Target, the flagellar protein FlgN from an unclassified Helicobacter: MLIKFLSDAISNLEELIKISNLDMQDIKEANHDAIFQRLESKNNAILMFDRNKDLARDAMLKLSKENPNKSIEEILNPEALMLIDKMRDGLKTLREINKNYAKSVVAVYEFYNSLLENIIPSQRDGYSNKLYSKVDLLRIEA

Starting minibinder, 70 residues: SSEEFIEFLKEALKEVESAVKEKGDEEFEESVEAIKEVLEKAAKSENEEAKEIILALIAQFLKNQFILLD

Structure prediction before any mutation:
Amino acid sequence: MLIKFLSDAISNLEELIKISNLDMQDIKEANHDAIFQRLESKNNAILMFDRNKDLARDAMLKLSKENPNKSIEEILNPEALMLIDKMRDGLKTLREINKNYAKSVVAVYEFYNSLLENIIPSQRDGYSNKLYSKVDLLRIEA
Amino acid sequence: SSEEFIEFLKEALKEVESAVKEKGDEEFEESVEAIKEVLEKAAKSENEEAKEIILALIAQFLKNQFILLD
């Protein structure tokens, strides 16, 4: 069971990394609609990763309780240790992507803030319709 | 409500800030602090369309960070 949970968690994490790379590309190009269109897939990858990670952790805790004089590294077979290392590497990759994404979010805000300070928004048919569509998508699902 | 969502984001950013400070990643600490400032200012914005975009982008950042909080 542990190997299955670890393998499934890694698959979920790889999908999340793929989506997060696309999100970072799209935020830099102000292509926010594409980011919001991937929300369902991103939420599913997160949910499945979190569940599989928790199941793997529970399985390892049980093994640790059954072997109180051994470290987890002494208890687990080499395949499980390899999968844990692979998950660790994937999480490190996701961390770096998210650090860069954060910088891009700040840049987007500073751009909007500059426009708002210098140009007082009024009715804009095309732009207002685009933003309204994004709000509708956010309301459809969390 | 919008206020409840904003408060949820503020609490989530507090947790992320603590975790990033523990790891000592100065560049990321600065980025997280900047996002906190952005959230506070966006929460007060009268431009609802820009506010919704910024809040959604911050939420996406936080979704990834919750994976990393263990």
């Amino acid at each position: 069971m542990l190997i299955k949970f670890l393998s499934d968690a890694i698959s979920n994490l790889e999908e999340l990394i793929k989506i997060s790379n696309l999100d970072m590309q799209d935020i830099k190009e102000a292509n926010h609609d594409a980011i919001f269109q991937r929300l369902e897939s991103k939420n599913n990858a997160i949910l499945m990763f979190d569940r599989n990670k928790d199941l793997a952790r529970d399985a390892m805790l049980k093994l640790s309780k059954e072997n109180p004089n051994k470290s987890i590294e002494e208890i687990l077979n080499p395949e499980a240790l390899m999968l844990i290392d692979k998950m660790r590497d994937g999480l490190k990759t996701l961390r770096e992507i998210n650090k860069n994404y954060a910088k891009s979010v700040v840049a987007v805000y500073e751009f909007y803030n500059s426009l708002l300070e210098n140009i007082i928004p009024s009715q804009r048919d095309g732009y207002s319709n685009k933003l309204y569509s994004k709000v509708d998508l956010l309301r459809i699902e969390a | 409500s919008s206020e409840e969502f904003i408060e949820f984001l503020k609490e989530a950013l507090k947790e992320v800030e603590s975790a990033v400070k523990e790891k000592g990643d100065e560049e990321f600490e600065e980025s997280v602090e900047a996002i906190k400032e952005v959230l506070e200012k966006a929460a007060k914005s009268e431009n609802e369309e820009a506010k919704e975009i910024i809040l959604a982008l911050i939420a996406q950042f936080l979704k990834n960070q919750f994976i990393l909080l263990d």

The site is a helical surface of FlgN, with nonpolar patches around H32 and F36, around L91 and L94, and from Y101 to Y112. Polar residues such as K42, N43 and N98 lie among them. The binder lays its third helix along this surface, supported by its second helix. All structures and effects here come from computation, and none has been measured. Each candidate is made from and compared with the parent sequence, meaning the best design so far.

## Candidate 1: I58Y

Binder I58, in helix 3, only grazes target V105. When I58Y is introduced, predicted binding declines sharply. The model cannot place the binder with confidence, so there are no new contacts to read. A large ring may not fit here.

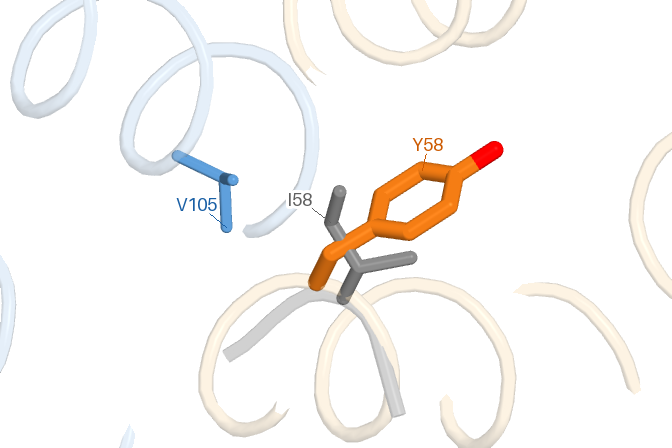
I58Y near target V105, with the variant laid onto the parent's pose, the old side chain gray, the new one orange and the target blue. Each close-up shows one of several predicted models, with close polar atoms joined by dashes; some don't hold up in repeat predictions, and the text doesn't count them.

## Candidate 2: E27V, N64S

Binder E27, in helix 2, forms a salt bridge with target K103, while N64, in helix 3, hydrogen-bonds to target S20 and N98. With E27V and N64S, the predicted interaction is essentially undisturbed. In a shifted pose, V27 rests on target K99 and S64 brushes target K42 and N98. The lost polar bonds appear dispensable, and the parent sequence stays.

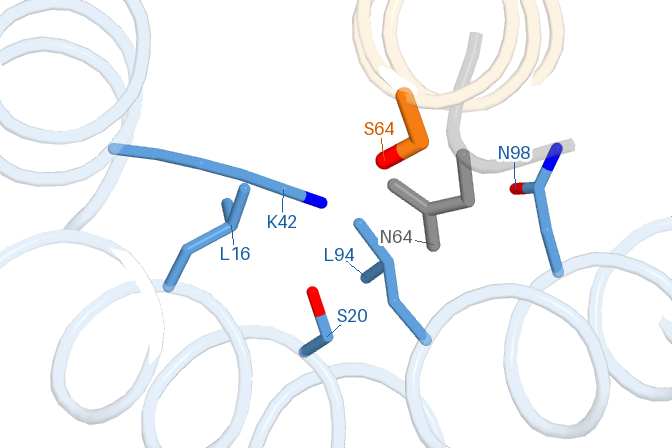
N64S with target L16, S20, K42, L94 and N98.

## Candidate 3: E49P

Binder E49, early in helix 3, lies against target L131. Here E49P keeps predicted binding steady and is not adopted. P49 has no lasting target contact, although binder Q60 gains a backbone hydrogen bond with target K42 and binder I67 reaches target L16. Proline is often tolerated in a helix's first turn, which may apply here.

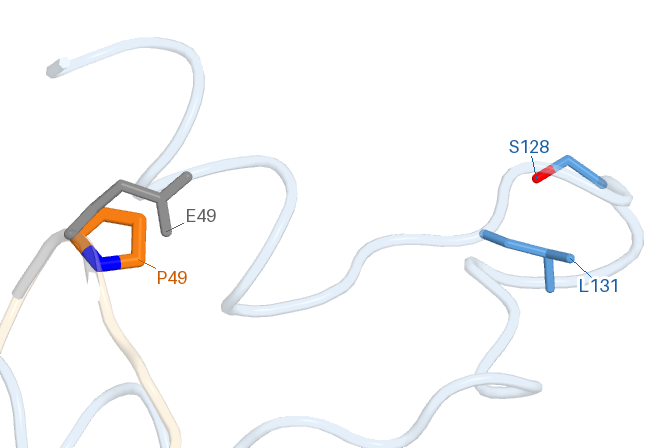
E49P with target S128 and L131.

## Candidate 4: E27R, Q60W, N64Y

Binder E27 pairs with target K103, Q60 bonds to target K42 and rests on Y101, and N64 bonds to target S20 and N98. For the E27R, Q60W and N64Y variant, the predicted result is a large loss relative to the parent sequence. No reliable pose emerges. Two big rings a turn apart could crowd the interface, and arginine could repel the target's lysines, but these effects cannot be separated.

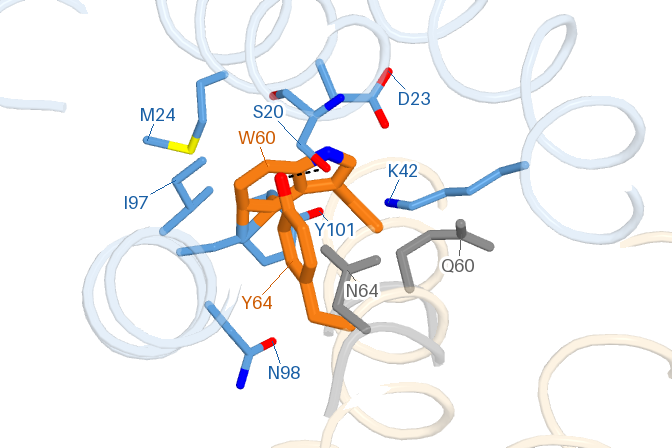
Q60W and N64Y with target S20, D23, M24, K42, I97, N98 and Y101.

## Candidate 5: F61Y, Q65M

Binder F61 sits against target N98, Y101 and A102, and binder Q65 hydrogen-bonds to N98. The binder bearing F61Y and Q65M outperforms the parent sequence in predicted binding and replaces it. Y61 keeps the old ring's contacts, M65 only skims target N98, and the pose shifts. Binder Q60 and I67 gain the same contacts that brought no benefit in candidate 3, so the contacts leave this gain unexplained.

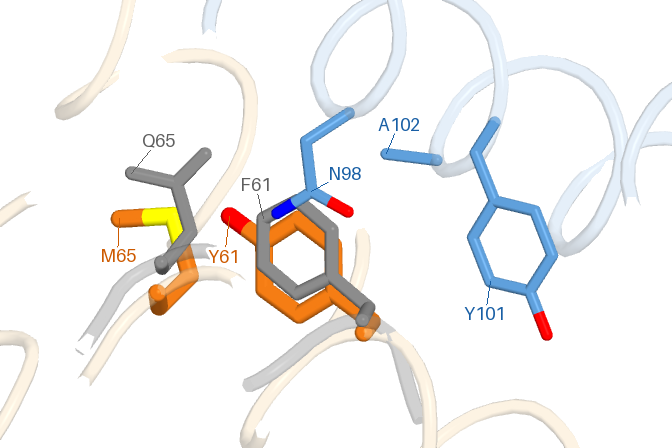
F61Y and Q65M with target N98, Y101 and A102.

## Candidate 6: N64V

Binder N64 now hydrogen-bonds to target S20, K42 and N98. When N64V is introduced into the parent sequence, predicted binding improves, and the change is carried forward. V64 nestles against target L94 and N98. As the pose adjusts, binder Q60 leaves target K42 and Y101 to bond with N43, and binder D70 gains a salt bridge to target R57. A compact nonpolar group probably suits the leucine better than an amide does, whereas the serine of candidate 2 offered little surface for packing.

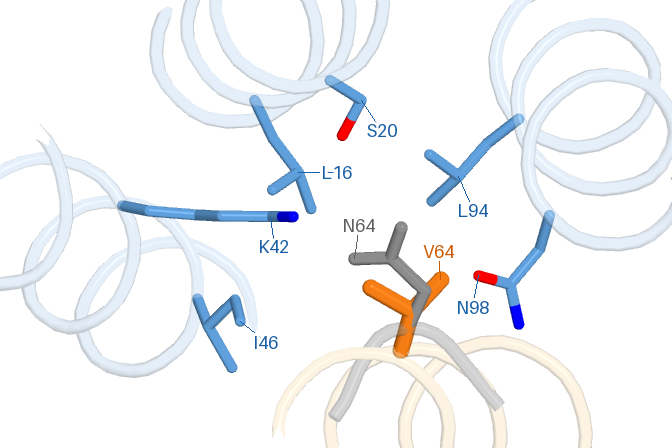
N64V with target L16, S20, K42, I46, L94 and N98.

## Candidate 7: Q60V, L68E

Binder Q60 touches target L39 and bonds to N43, while binder L68 covers target L91, L94 and R95. Due to Q60V and L68E, the predicted interaction is undermined. V60 moves to target K42 and Y101, and E68 bonds to the backbone of target R95 but loses L91. Both of the binder's hydrogen bonds to target N43 disappear as the pose shifts. Either that loss or a charge placed among leucines could be responsible.

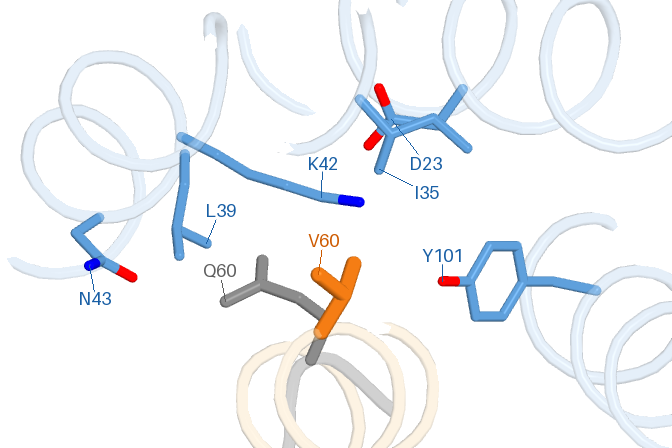
Q60V with target D23, I35, L39, K42, N43 and Y101.

## Candidate 8: E27Q, A50E, I58A

Binder E27 now forms salt bridges with target R95 and K99, close to E96. Binder A50 rests on target Y112, and I58 grazes target V105. Here E27Q, A50E and I58A together lower predicted binding. Q27 loses the bridges, E50 stays on target Y112 and bonds to N113, and A58 loses contact. The missing charge pairs may matter, as may a carboxylate beside an aromatic ring, but no change is isolated.

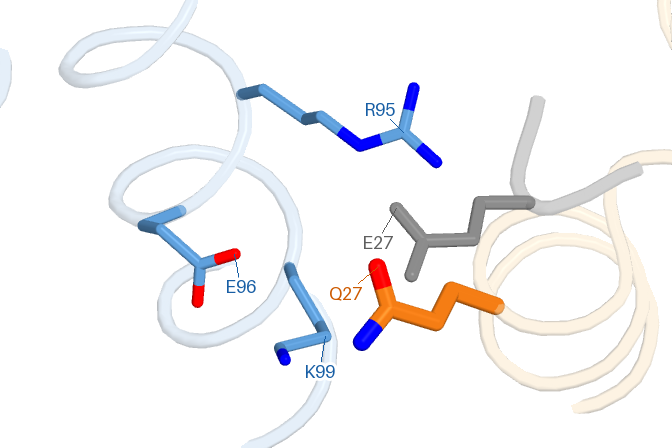
E27Q with target R95, E96 and K99.

## Candidate 9: D70K

Binder D70, the C-terminal residue, pairs with target K53 and R57 but also lies near the acidic D50 and D54. For the D70K variant, the predicted result is parity with the parent sequence, which stays. K70 forms a salt bridge with target D50 instead. This mixed patch seems to offer a partner for either charge.

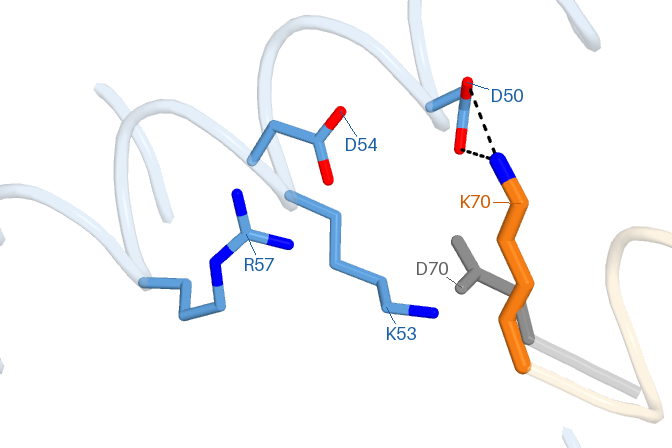
D70K with target D50, K53, D54 and R57.

## Candidate 10: K41R, I53T, Y61H

Binder K41 lies on target Y109, I53 on target H32 and Y112, and Y61 on target N98, Y101 and A102. The binder bearing K41R, I53T and Y61H falls far below the parent sequence in predicted binding. The pose shifts, with R41 and H61 keeping their partners and T53 making only faint contact. Smaller, more polar side chains at 53 and 61 plausibly weaken the packing, though their shares are unknown.

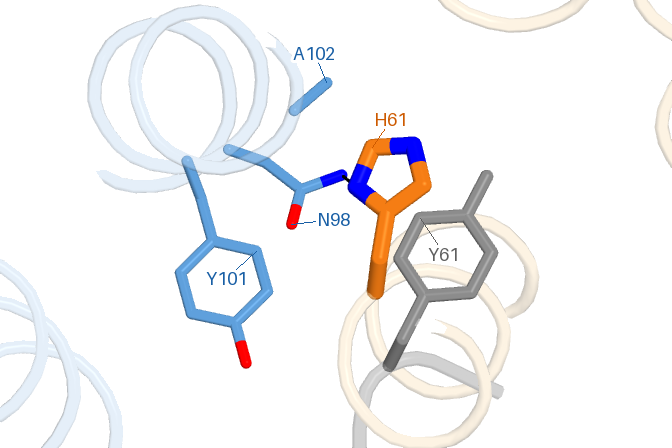
Y61H with target N98, Y101 and A102.

## Candidate 11: E27D, I35V, D70N

Binder E27 pairs with target R95 and K99, binder I35 touches target A102 and V105, and D70 pairs with target K53 and R57. When E27D, I35V and D70N are introduced, predicted binding holds steady, and the parent sequence is kept. D27 retains target K99, V35 retains target A102, and N70 makes a backbone hydrogen bond with target R57. New contacts elsewhere, including binder I53 on target F36, may offset those lost.

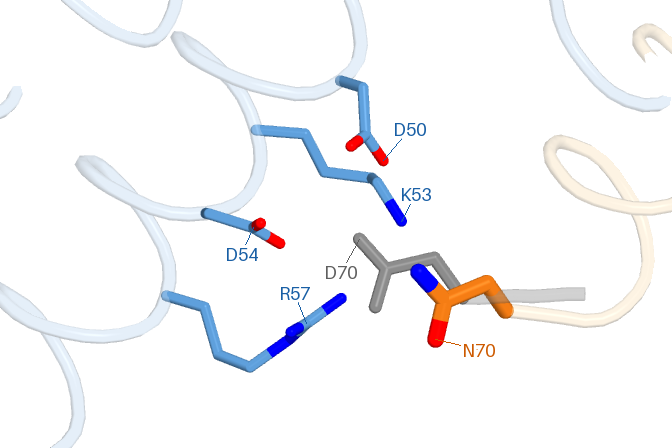
D70N with target D50, K53, D54 and R57.

## Candidate 12: I54M, L57Y, Q60M

Binder I54 meets target V108 and Y109, L57 meets target I27, I35, Y101 and V105, and Q60 meets target L39 and N43. With I54M, L57Y and Q60M, the predicted interaction is largely undisturbed, so none is adopted. In a shifted pose, M54 adds target V105 and Y112, Y57 reaches target F36 and bonds to H32, and M60 trades the bond to target N43 for packing on K42 and L138. This stretch apparently accepts larger side chains without rewarding them.

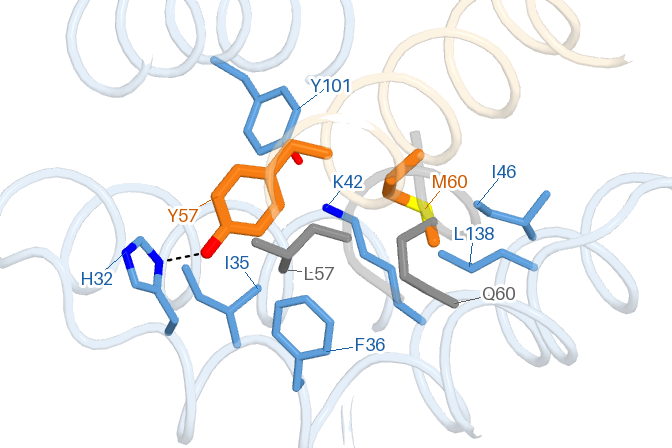
L57Y and Q60M with target H32, I35, F36, K42, I46, Y101 and L138.

## Candidate 13: E27D

Binder E27 bridges target R95 and K99, with E96 nearby. Here E27D alone keeps predicted binding steady, leaving the parent sequence in place. D27 makes both salt bridges, which suggests that the acid's length matters little.

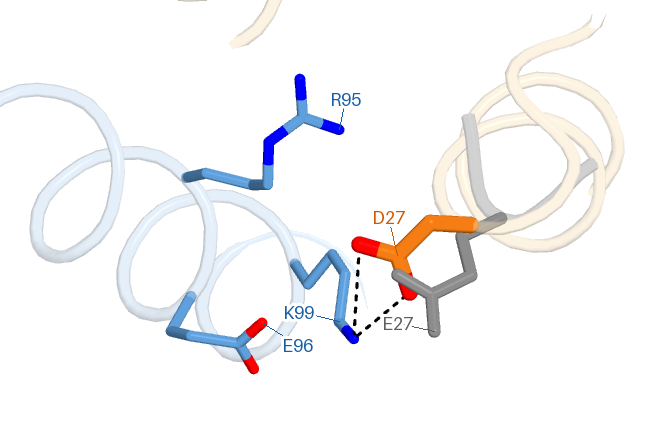
E27D with target R95, E96 and K99.

## Candidate 14: F28E, I53T, Y61T

Binder F28 leans on target R95 and K99, I53 on target H32 and Y112, and Y61 on target N98, Y101 and A102. For the F28E, I53T and Y61T variant, the predicted result is a loss relative to the parent sequence. E28 hardly reaches target R95, T53 loses target Y112, and T61 no longer packs against target N98. As in candidate 10, reduced nonpolar bulk at 53 and 61 is a likely cause.

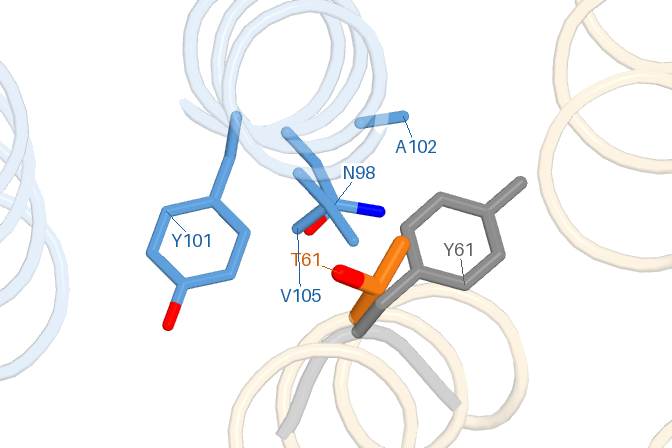
Y61T with target N98, Y101, A102 and V105.

## Candidate 15: L57P, Q60R

Binder L57 sits among target I27, I35, Y101 and V105, with a backbone hydrogen bond to Y101, and Q60 bonds to target N43. The binder bearing L57P and Q60R greatly underperforms the parent sequence in predicted binding. The pose shifts, P57 keeps only target I27 and V105, and R60 turns to target I35 and L39. A proline in mid-helix probably distorts the main binding helix, although the arginine may contribute.

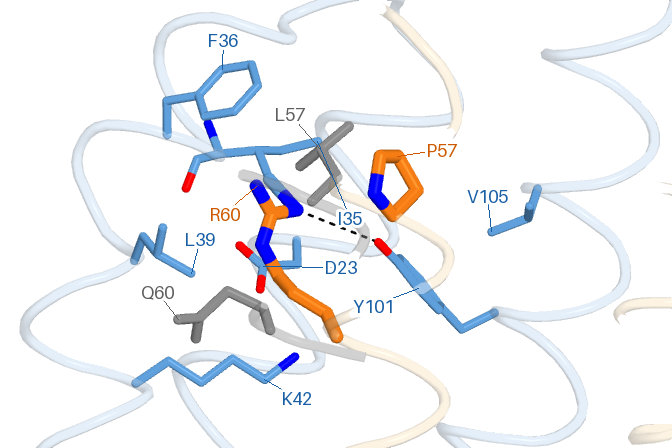
L57P and Q60R with target D23, I35, F36, L39, K42, Y101 and V105.

## Candidate 16: L68W

Binder L68 fits against target L91, L94 and R95. When L68W is introduced, predicted binding declines. W68 loses target L91, the pose shifts, and binder D70 parts from target R57. The glutamate of candidate 7 also lost L91, suggesting that this spot needs leucine's shape as well as its nonpolar character.

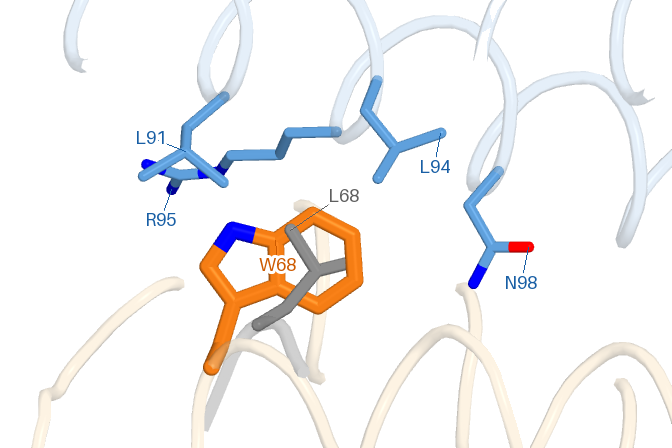
L68W with target L91, L94, R95 and N98.

## Candidate 17: F28A, A50M, D70N

Binder F28 leans on target R95 and K99, A50 touches target Y112, and D70 pairs with target K53 and R57. Due to F28A, A50M and D70N, the predicted interaction is reinforced, and all three are kept. A28 makes no lasting contact and N70 only a faint one, while M50 spans target Y109 and Y112 and binder I53 gains target F36. Methionine packing on two aromatic rings is a plausible source of the gain, but it is not tested alone.

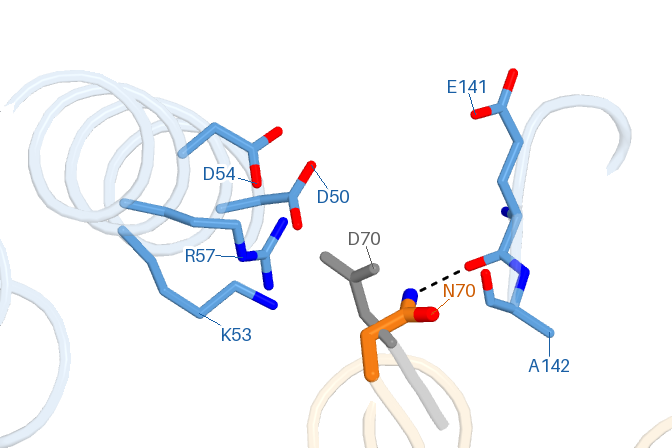
D70N with target D50, K53, D54, R57, E141 and A142.

## The resulting design

Candidate 17 is the best design overall, carrying F28A, A50M, F61Y, N64V, Q65M and D70N. Its modelled interface is confident, and its predicted binding is far better than that of the starting binder.

Final sequence: SSEEFIEFLKEALKEVESAVKEKGDEEAEESVEAIKEVLEKAAKSENEEMKEIILALIAQYLKVMFILLN

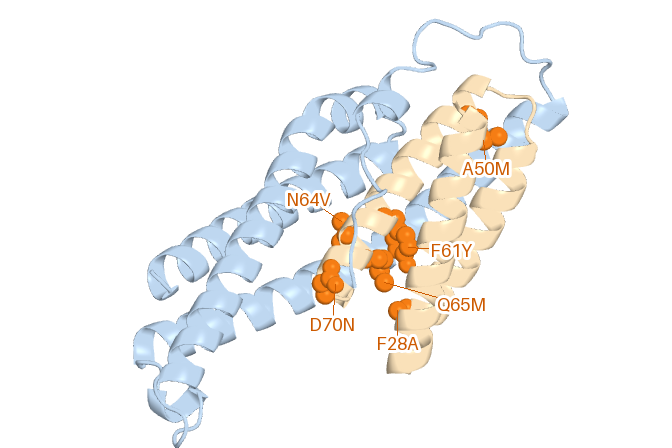
The whole final complex, with the target pale blue, the binder pale orange and side chains that differ from the start as orange spheres.

## What FlgN wants from a binder

The predictions favor an unbroken third helix with a mostly nonpolar face. At one end, binder M50, I53 and I54 cover target H32, F36, V108, Y109 and Y112. In the middle, binder L57 and a six-membered aromatic ring at 61 flank target Y101. At the other end, binder V64, I67 and L68 meet target I46, F49, L91 and L94. The best-isolated preferences are valine over asparagine at 64 and leucine over tryptophan at 68.

Binder helix 2 adds I35, V38 and K41 along target A102, V105, V106 and Y109. Either acid at binder 27 can pair with target R95 and K99, and binder Q60 and K63 bond to target N43. Binder positions 49 and 70 appear permissive.

The predictions disfavor large rings at binder 58 and 68. On the weaker evidence of combined changes, they also disfavor proline at 57, a charge at 68, paired bulky rings at 60 and 64, and smaller polar residues at 53 and 61.